# Fitting a nanobody to a COQ10 START domain protein

A surface that mixes greasy side chains with charged ones poses a chemical problem: a binder has to exclude water from the first kind without burying the second unpartnered. The target here, a coenzyme Q-binding protein COQ10 START domain-containing protein, presented such a surface to a nanobody (VHH) of 120 residues.

Target sequence: MNLFVLRLRIFIMTKVGSRVFIDAPVERVFSRITQHDICNDWLEFVSSARYTTKEKTGVGASAHHWGQVMGRKMEWDGRVIEWAENDCIVWQAISGTPQAMRMKAVNRVENEGNGTRYSLEVEYMPPYSILGRIMDLVMIKRNIRKMVQHSTQNLKRILEQS

Starting nanobody: QVQLQESGGGLVQPGGSLRLSCTASESTDNIDVWGWYRQISGKERELVARIANSFDITDYSDSVKGRFTITRDNTKNTVYLQMNSLKRGDTAVYYCNAIVDDDDDTKNIWGQGTQVTVSS

Co-folded model of the target and the binder:
Amino acid sequence: MNLFVLRLRIFIMTKVGSRVFIDAPVERVFSRITQHDICNDWLEFVSSARYTTKEKTGVGASAHHWGQVMGRKMEWDGRVIEWAENDCIVWQAISGTPQAMRMKAVNRVENEGNGTRYSLEVEYMPPYSILGRIMDLVMIKRNIRKMVQHSTQNLKRILEQS
Amino acid sequence: QVQLQESGGGLVQPGGSLRLSCTASESTDNIDVWGWYRQISGKERELVARIANSFDITDYSDSVKGRFTITRDNTKNTVYLQMNSLKRGDTAVYYCNAIVDDDDDTKNIWGQGTQVTVSS
Repeated sequence: MNLFVLRLRIFIMTKVGSRVFIDAPVERVFSRITQHDICNDWLEFVSSARYTTKEKTGVGASAHHWGQVMGRKMEWDGRVIEWAENDCIVWQAISGTPQAMRMKAVNRVENEGNGTRYSLEVEYMPPYSILGRIMDLVMIKRNIRKMVQHSTQNLKRILEQS
Repeated sequence: QVQLQESGGGLVQPGGSLRLSCTASESTDNIDVWGWYRQISGKERELVARIANSFDITDYSDSVKGRFTITRDNTKNTVYLQMNSLKRGDTAVYYCNAIVDDDDDTKNIWGQGTQVTVSS
């Protein structure tokens, strides 16, 4: 009996992102996204977050998160691995299912005209070990993309409401 | 936008083999899934095989399992269909497909098709 052995040869990170214009200065947008303990106001992935380090800014700042993806409740720890003032913050999952997916959130702000171009990009490795159907990849990616798009629109709405 | 071009179709005797190729016109980074479909005369287009672009997970229709093999070469932006033990019922136009993630929608990109005829 010949068995076709599925060989998992390539681990390529999937990236999904959204960019929005926010009619607010870069400093205001950056200041808002650094308040990670209230990120649940706009970041659709997160229901609640609490810092686990004394440092709340800069590389090494860490938080515990409660949230959900595609209706599944999750808890994870995340850590800032990159911080450039008024430019970029990168959060990396270091525990839980988001760590198993190697999830990384890249926040970037840029001046654009009289406001800010805000970008949120989520990188992840699809959960290959639990996929039963190839089309599940498409569904997972679509759902994560929608959550990212909703998050950027939420941040825009919050910051444009004075 | 990605464009797909098939090659490798032709006439073959029952029990014979063919290898189809499909090349994307540009980088495959936005392709999520490659596919081969076929349309048998008088029938709707049907799935033959699919492969994920980012890892080696495949899906085959029952009618081709064990006879057909889908593979890809991302360095050449190309997907292949190795067709062995061909039967007269495999006679069809074979289409390359790519599922592309564009904006917040899933797009299907199709090749023009290549004829495979299994006849003595």

Every structure and effect described here was computed, and none was measured. Numbering runs sequentially along each chain, without an antibody numbering scheme. All changes lay in the nanobody's binding loops, CDR1 to CDR3, and each candidate was compared with the baseline, the best design up to that point.

## V33T and R50H

The predicted binding call for V33T with R50H was a loss. Threonine put a hydroxyl on a nonpolar CDR1 position, while histidine shortened a CDR2 side chain and removed most of its charge. Neither this candidate nor the starting design could be placed reliably on the target, so contacts offered no explanation.

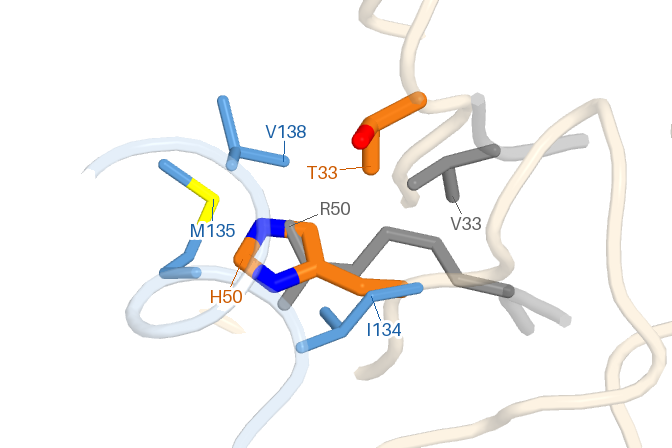
R50H and V33T are shown with target I134, M135 and V138, with old side chains gray, new ones orange and target residues blue. These views use one predicted model apiece and draw its polar contacts as dashes; some don't hold up in repeat predictions, and the text doesn't count them.

## I51W and F55I

When I51W and F55I were introduced into the baseline, predicted binding declined. CDR2 gained a bulky indole at one position and gave up an aromatic ring at another. Without a trustworthy pose, neither could be singled out as the cause.

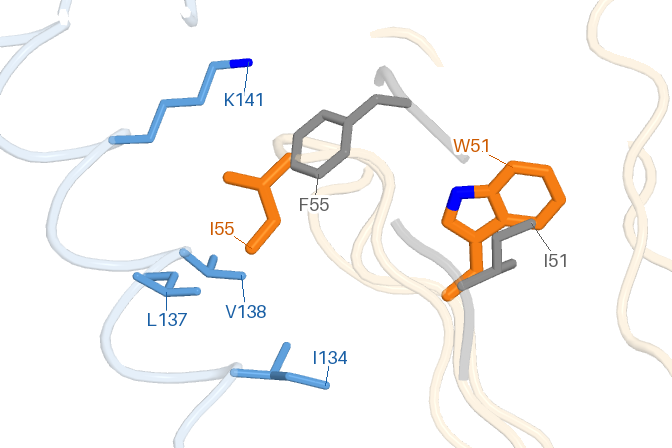
An overlay shows F55I and I51W with target I134, L137, V138 and K141.

## S54L and D56N

Computationally, the nanobody carrying S54L and D56N bound comparably to the baseline. CDR2 became greasier and lost a negative charge, but its placement remained uncertain, and the changes were not kept.

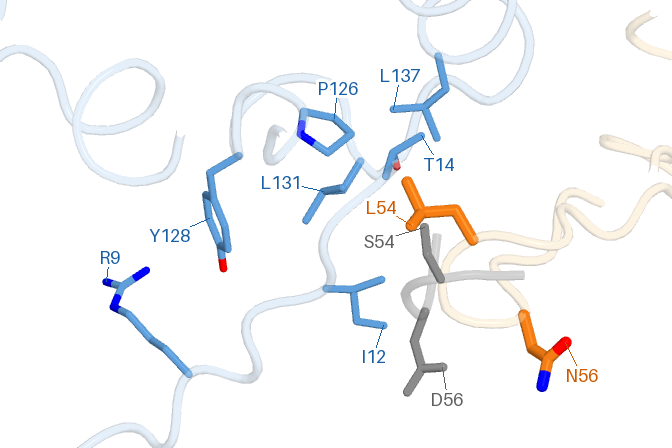
S54L and D56N appear with target residues including I12, Y128 and L137.

## D32V and S54F

Per the model, binding moved downward after D32V and S54F. Both replaced polar side chains with hydrophobic ones, in CDR1 and CDR2 respectively. Nonpolar surface generally pays only when it meets a matching patch, and no dependable pose emerged to show one.

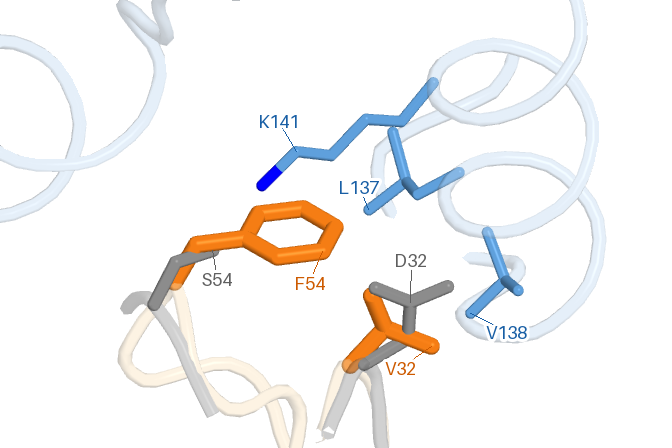
An overlay shows S54F and D32V with target L137, V138 and K141.

## D59V and D101E

For D59V with D101E, the binding prediction was a loss. Valine removed a carboxylate from CDR2, while glutamate kept the charge in CDR3 but carried it one methylene farther out. The complex was too uncertain to reveal which mattered.

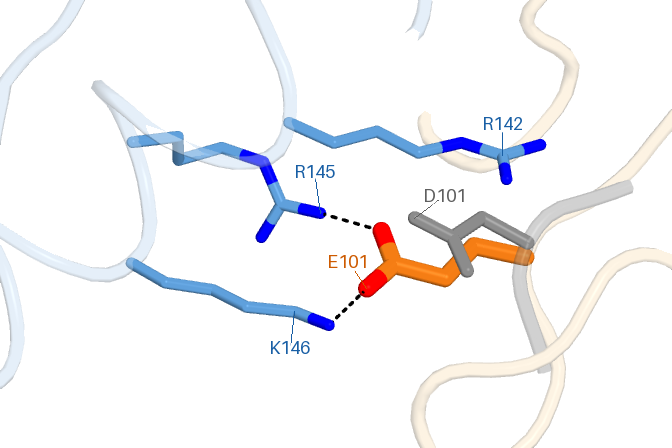
An overlay shows D101E with target R142, R145 and K146.

## S54R and F55W

With S54R and F55W in place, modelled binding held steady. A long cation and a larger aromatic ring altered CDR2 considerably, yet the nanobody still had no well-defined position on the target. The starting design remained the baseline.

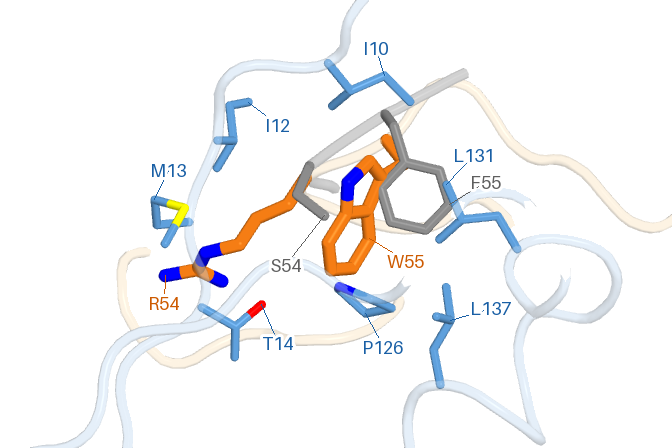
F55W and S54R appear with target residues including I10, I12, P126 and L137.

## R50I and D101E

Computationally, the candidate carrying R50I and D101E bound less favorably than the baseline. It traded a CDR2 cation for a branched hydrocarbon and lengthened the CDR3 acid. Both positions had figured in earlier losses, but there were no reliable contacts to interpret.

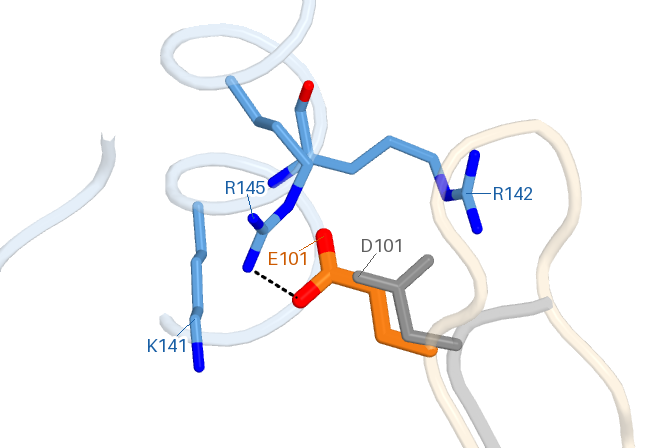
An overlay shows D101E with target K141, R142 and R145.

## R50W and S54T

Per the model, R50W with S54T moved binding downward. Within CDR2, tryptophan offered bulk without arginine's charge, and threonine added a methyl group beside the hydroxyl. The pose stayed unresolved, although three losing replacements of R50 hinted that arginine was useful there.

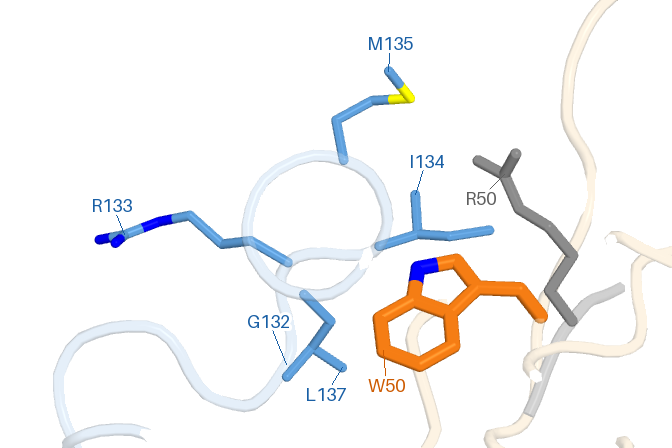
R50W is shown with target G132, R133, I134, M135 and L137.

## S54H and I57L

The predicted binding call for S54H with I57L was a gain. For the first time, the nanobody took a credible position on the target. In CDR2, L57 rested against the target's helical residues I134 and L137, while H54 only grazed I12 in a target loop.

Leucine and isoleucine are isomers that branch at different carbons, so a better fit to the hydrophobic helix surface was a plausible explanation, though histidine's share could not be separated. Both changes entered the baseline.

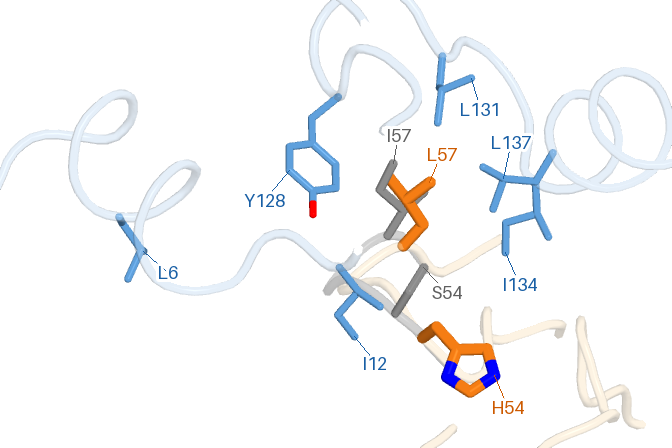
I57L and S54H appear with target residues including I12, I134 and L137.

## H54I and D59H

When H54I and D59H were introduced into this baseline, predicted binding declined sharply. In CDR2, H54 had only brushed target I12, and D59 had only brushed target I134, yet the candidate no longer docked convincingly. Such light contacts did not explain so large a loss.

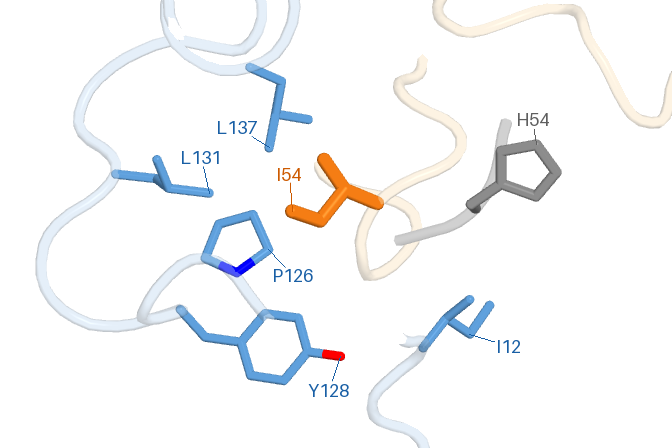
An overlay shows H54I with target I12, P126, Y128, L131 and L137.

## R50I and D101L

Computationally, the nanobody carrying R50I and D101L bound far less favorably than the baseline. R50 in CDR2 had lain against target I134 and M135, a reminder that arginine offers packing surface as well as charge. D101 in CDR3 had pressed against target K141 and formed salt bridges with both K141 and R145.

No reliable pose survived. Leucine resembles aspartate in shape but cannot pair with cations, which probably contributed, and the shorter isoleucine may also have given up useful packing.

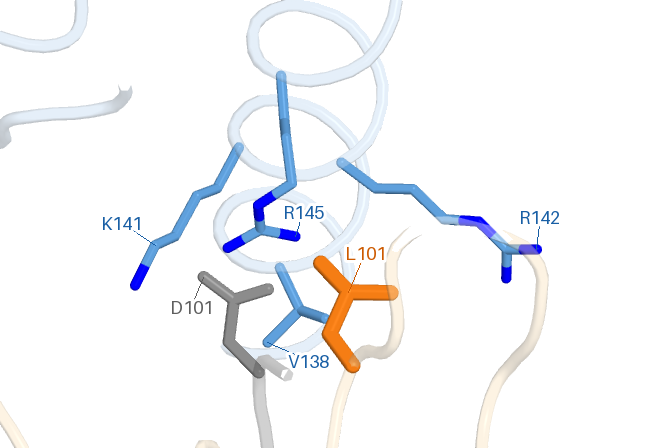
D101L is shown with target V138, K141, R142 and R145.

## D103G and T106E

Per the model, binding moved upward after D103G and T106E, both in CDR3. T106 had made only glancing contact with target V138 and R142, whereas E106 formed a salt bridge with target R145. D103 had made a backbone hydrogen bond to target Q149, whereas G103 lightly touched target G17, R145 and Q149.

The pose shifted as well. The backbone of D104 took over the bond to target Q149, while F55 and I99 lost their packing against target Y128 and V138, respectively. The pair in effect moved an acid to where it could reach the basic helix, and glycine's flexibility may have helped. Both changes were carried forward.

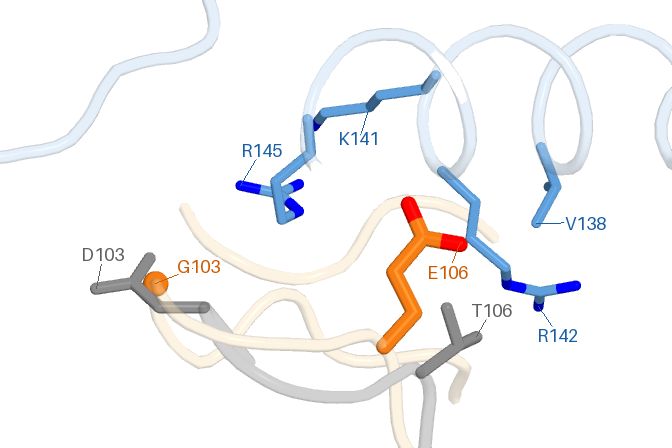
T106E and D103G are shown with target V138, K141, R142 and R145.

## T58A and G103W

The predicted binding call for T58A with G103W was essentially no change. Position 58 in CDR2 skimmed target I134 as either residue. In CDR3, W103 replaced glycine's faint contacts by spreading over the target's strand residues G17, S18, R19 and E121, with a hydrogen bond to E121 and a backbone-to-backbone bond with G17.

Elsewhere, F55 regained target Y128 and D59 bonded to the backbone of target I134, but E106 lost its salt bridge to target R145. That loss may have offset the additions, since a longer list of contacts need not mean a better interface. Neither change was kept.

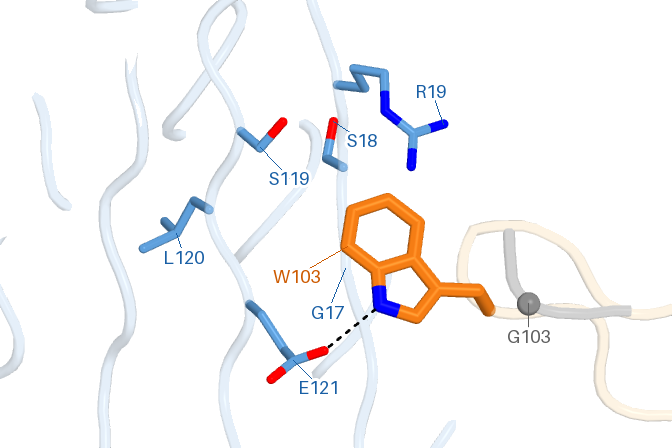
An overlay shows G103W with target residues including G17, S18, R19 and E121.

## V33L and D101E

When V33L and D101E were introduced, predicted binding fell steeply. V33 in CDR1 had sat against target I134, and D101 had bridged target K141 and R145. Each replacement kept its chemical class and added just one carbon, yet the pose became unreliable. This suggested a tight geometric requirement at one or both positions.

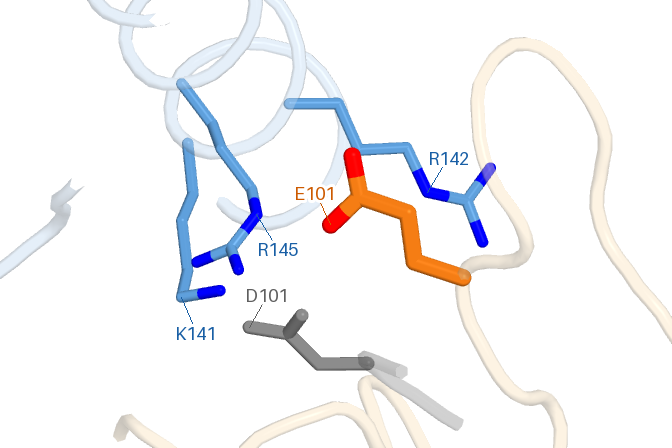
D101E is shown with target K141, R142 and R145.

## D56N and D101W

Computationally, the candidate with D56N and D101W bound much less favorably than the baseline, and its placement became uncertain. D56 in CDR2 had scarcely reached target F4, and D56N had earlier belonged to a neutral pair. Suspicion therefore fell mainly on D101W, which put a large uncharged ring where a small acid had paired with target K141 and R145.

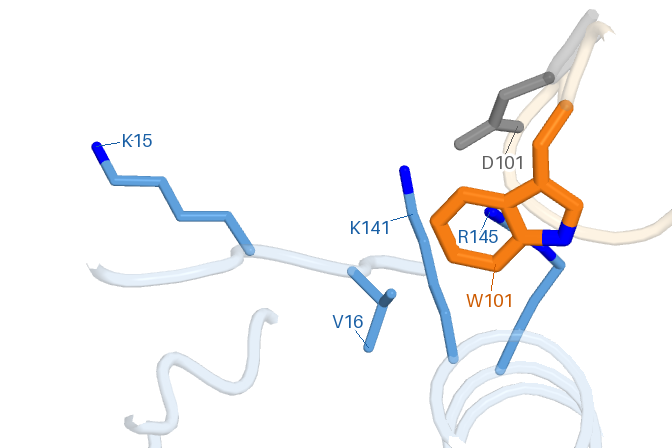
An overlay shows D101W with target K15, V16, K141 and R145.

## I51P and D56G

Per the model, binding moved far downward after I51P and D56G. I51 and D56 had made only marginal contact with target I134 and F4, respectively, too little to explain why a clear pose disappeared. Proline restricts the backbone and removes an amide hydrogen, while glycine loosens the chain, so a disturbed CDR2 conformation was one possible cause.

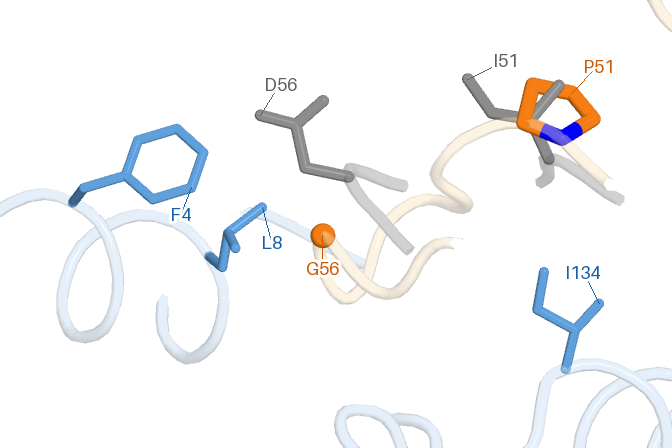
An overlay shows D56G and I51P with target F4, L8 and I134.

## F55I and D104Y

The predicted binding call for F55I with D104Y was a large gain, and both were kept. In CDR2, F55 had leaned on target P126 and L137, whereas I55 settled against target Y128. In CDR3, D104 had offered a backbone hydrogen bond to target Q149, whereas Y104 covered target G17, S18, R19 and E121 and hydrogen-bonded to E121. Tyrosine plausibly suited this patch because a ring can lie close over glycine while its hydroxyl meets a carboxylate.

The pose shifted again: H54 packed against target I12, D101 gained a backbone hydrogen bond to target K141, and G103 paired backbone to backbone with target G17. F55I had earlier lost alongside I51W, but on a different baseline, so the credit could not go to tyrosine alone.

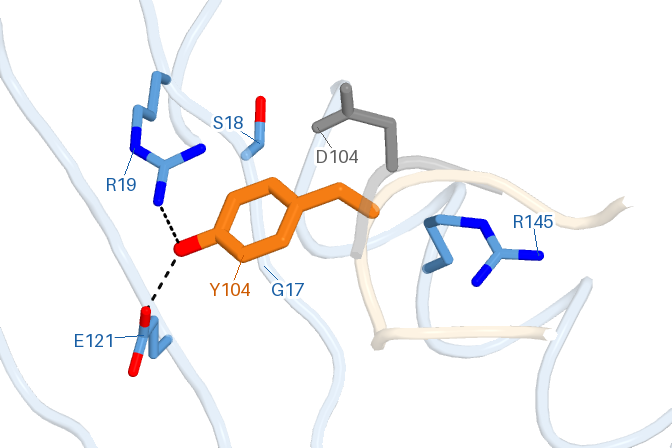
An overlay shows D104Y with target G17, S18, R19, E121 and R145.

## The resulting design

The best design carried S54H, F55I, I57L, D103G, D104Y and T106E. It was predicted to bind far better than the starting nanobody, through a confidently modelled interface.

Final nanobody: QVQLQESGGGLVQPGGSLRLSCTASESTDNIDVWGWYRQISGKERELVARIANHIDLTDYSDSVKGRFTITRDNTKNTVYLQMNSLKRGDTAVYYCNAIVDDGYDEKNIWGQGTQVTVSS

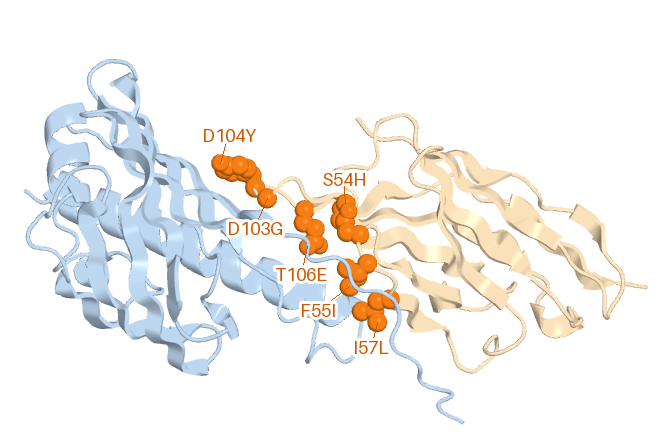
The whole complex shows the target in pale blue and the nanobody in pale orange, with side chains that differ from the start as orange spheres.

## What this target wants from a binder

The predictions favored acids facing the target's basic helical residues: D32 paired with target K141, D101 with target K141 and R145, and E106 finally with target R142. Beside these, they favored close packing on the hydrophobic patch, with V33, L57 and D59 against target I134, and R50 and I99 against target M135. D59 also hydrogen-bonded to the backbone of target I134.

Farther out, the favored design placed H54 and the aliphatic I55 against target loop residues I12 and Y128. It met the target's strands with the G103 backbone and a hydrogen-bonding aromatic, Y104. Reaching that patch with W103 brought no net predicted gain in a candidate that also lost a salt bridge.

Because changes always came in pairs, these preferences remained inferences. Within that limit, the predictions argued against replacing R50 or V33, against combining H54I with D59H, and against putting proline at 51 with glycine at 56. Above all, they favored keeping the short acid at 101, since every candidate that replaced it fared worse, even with glutamate.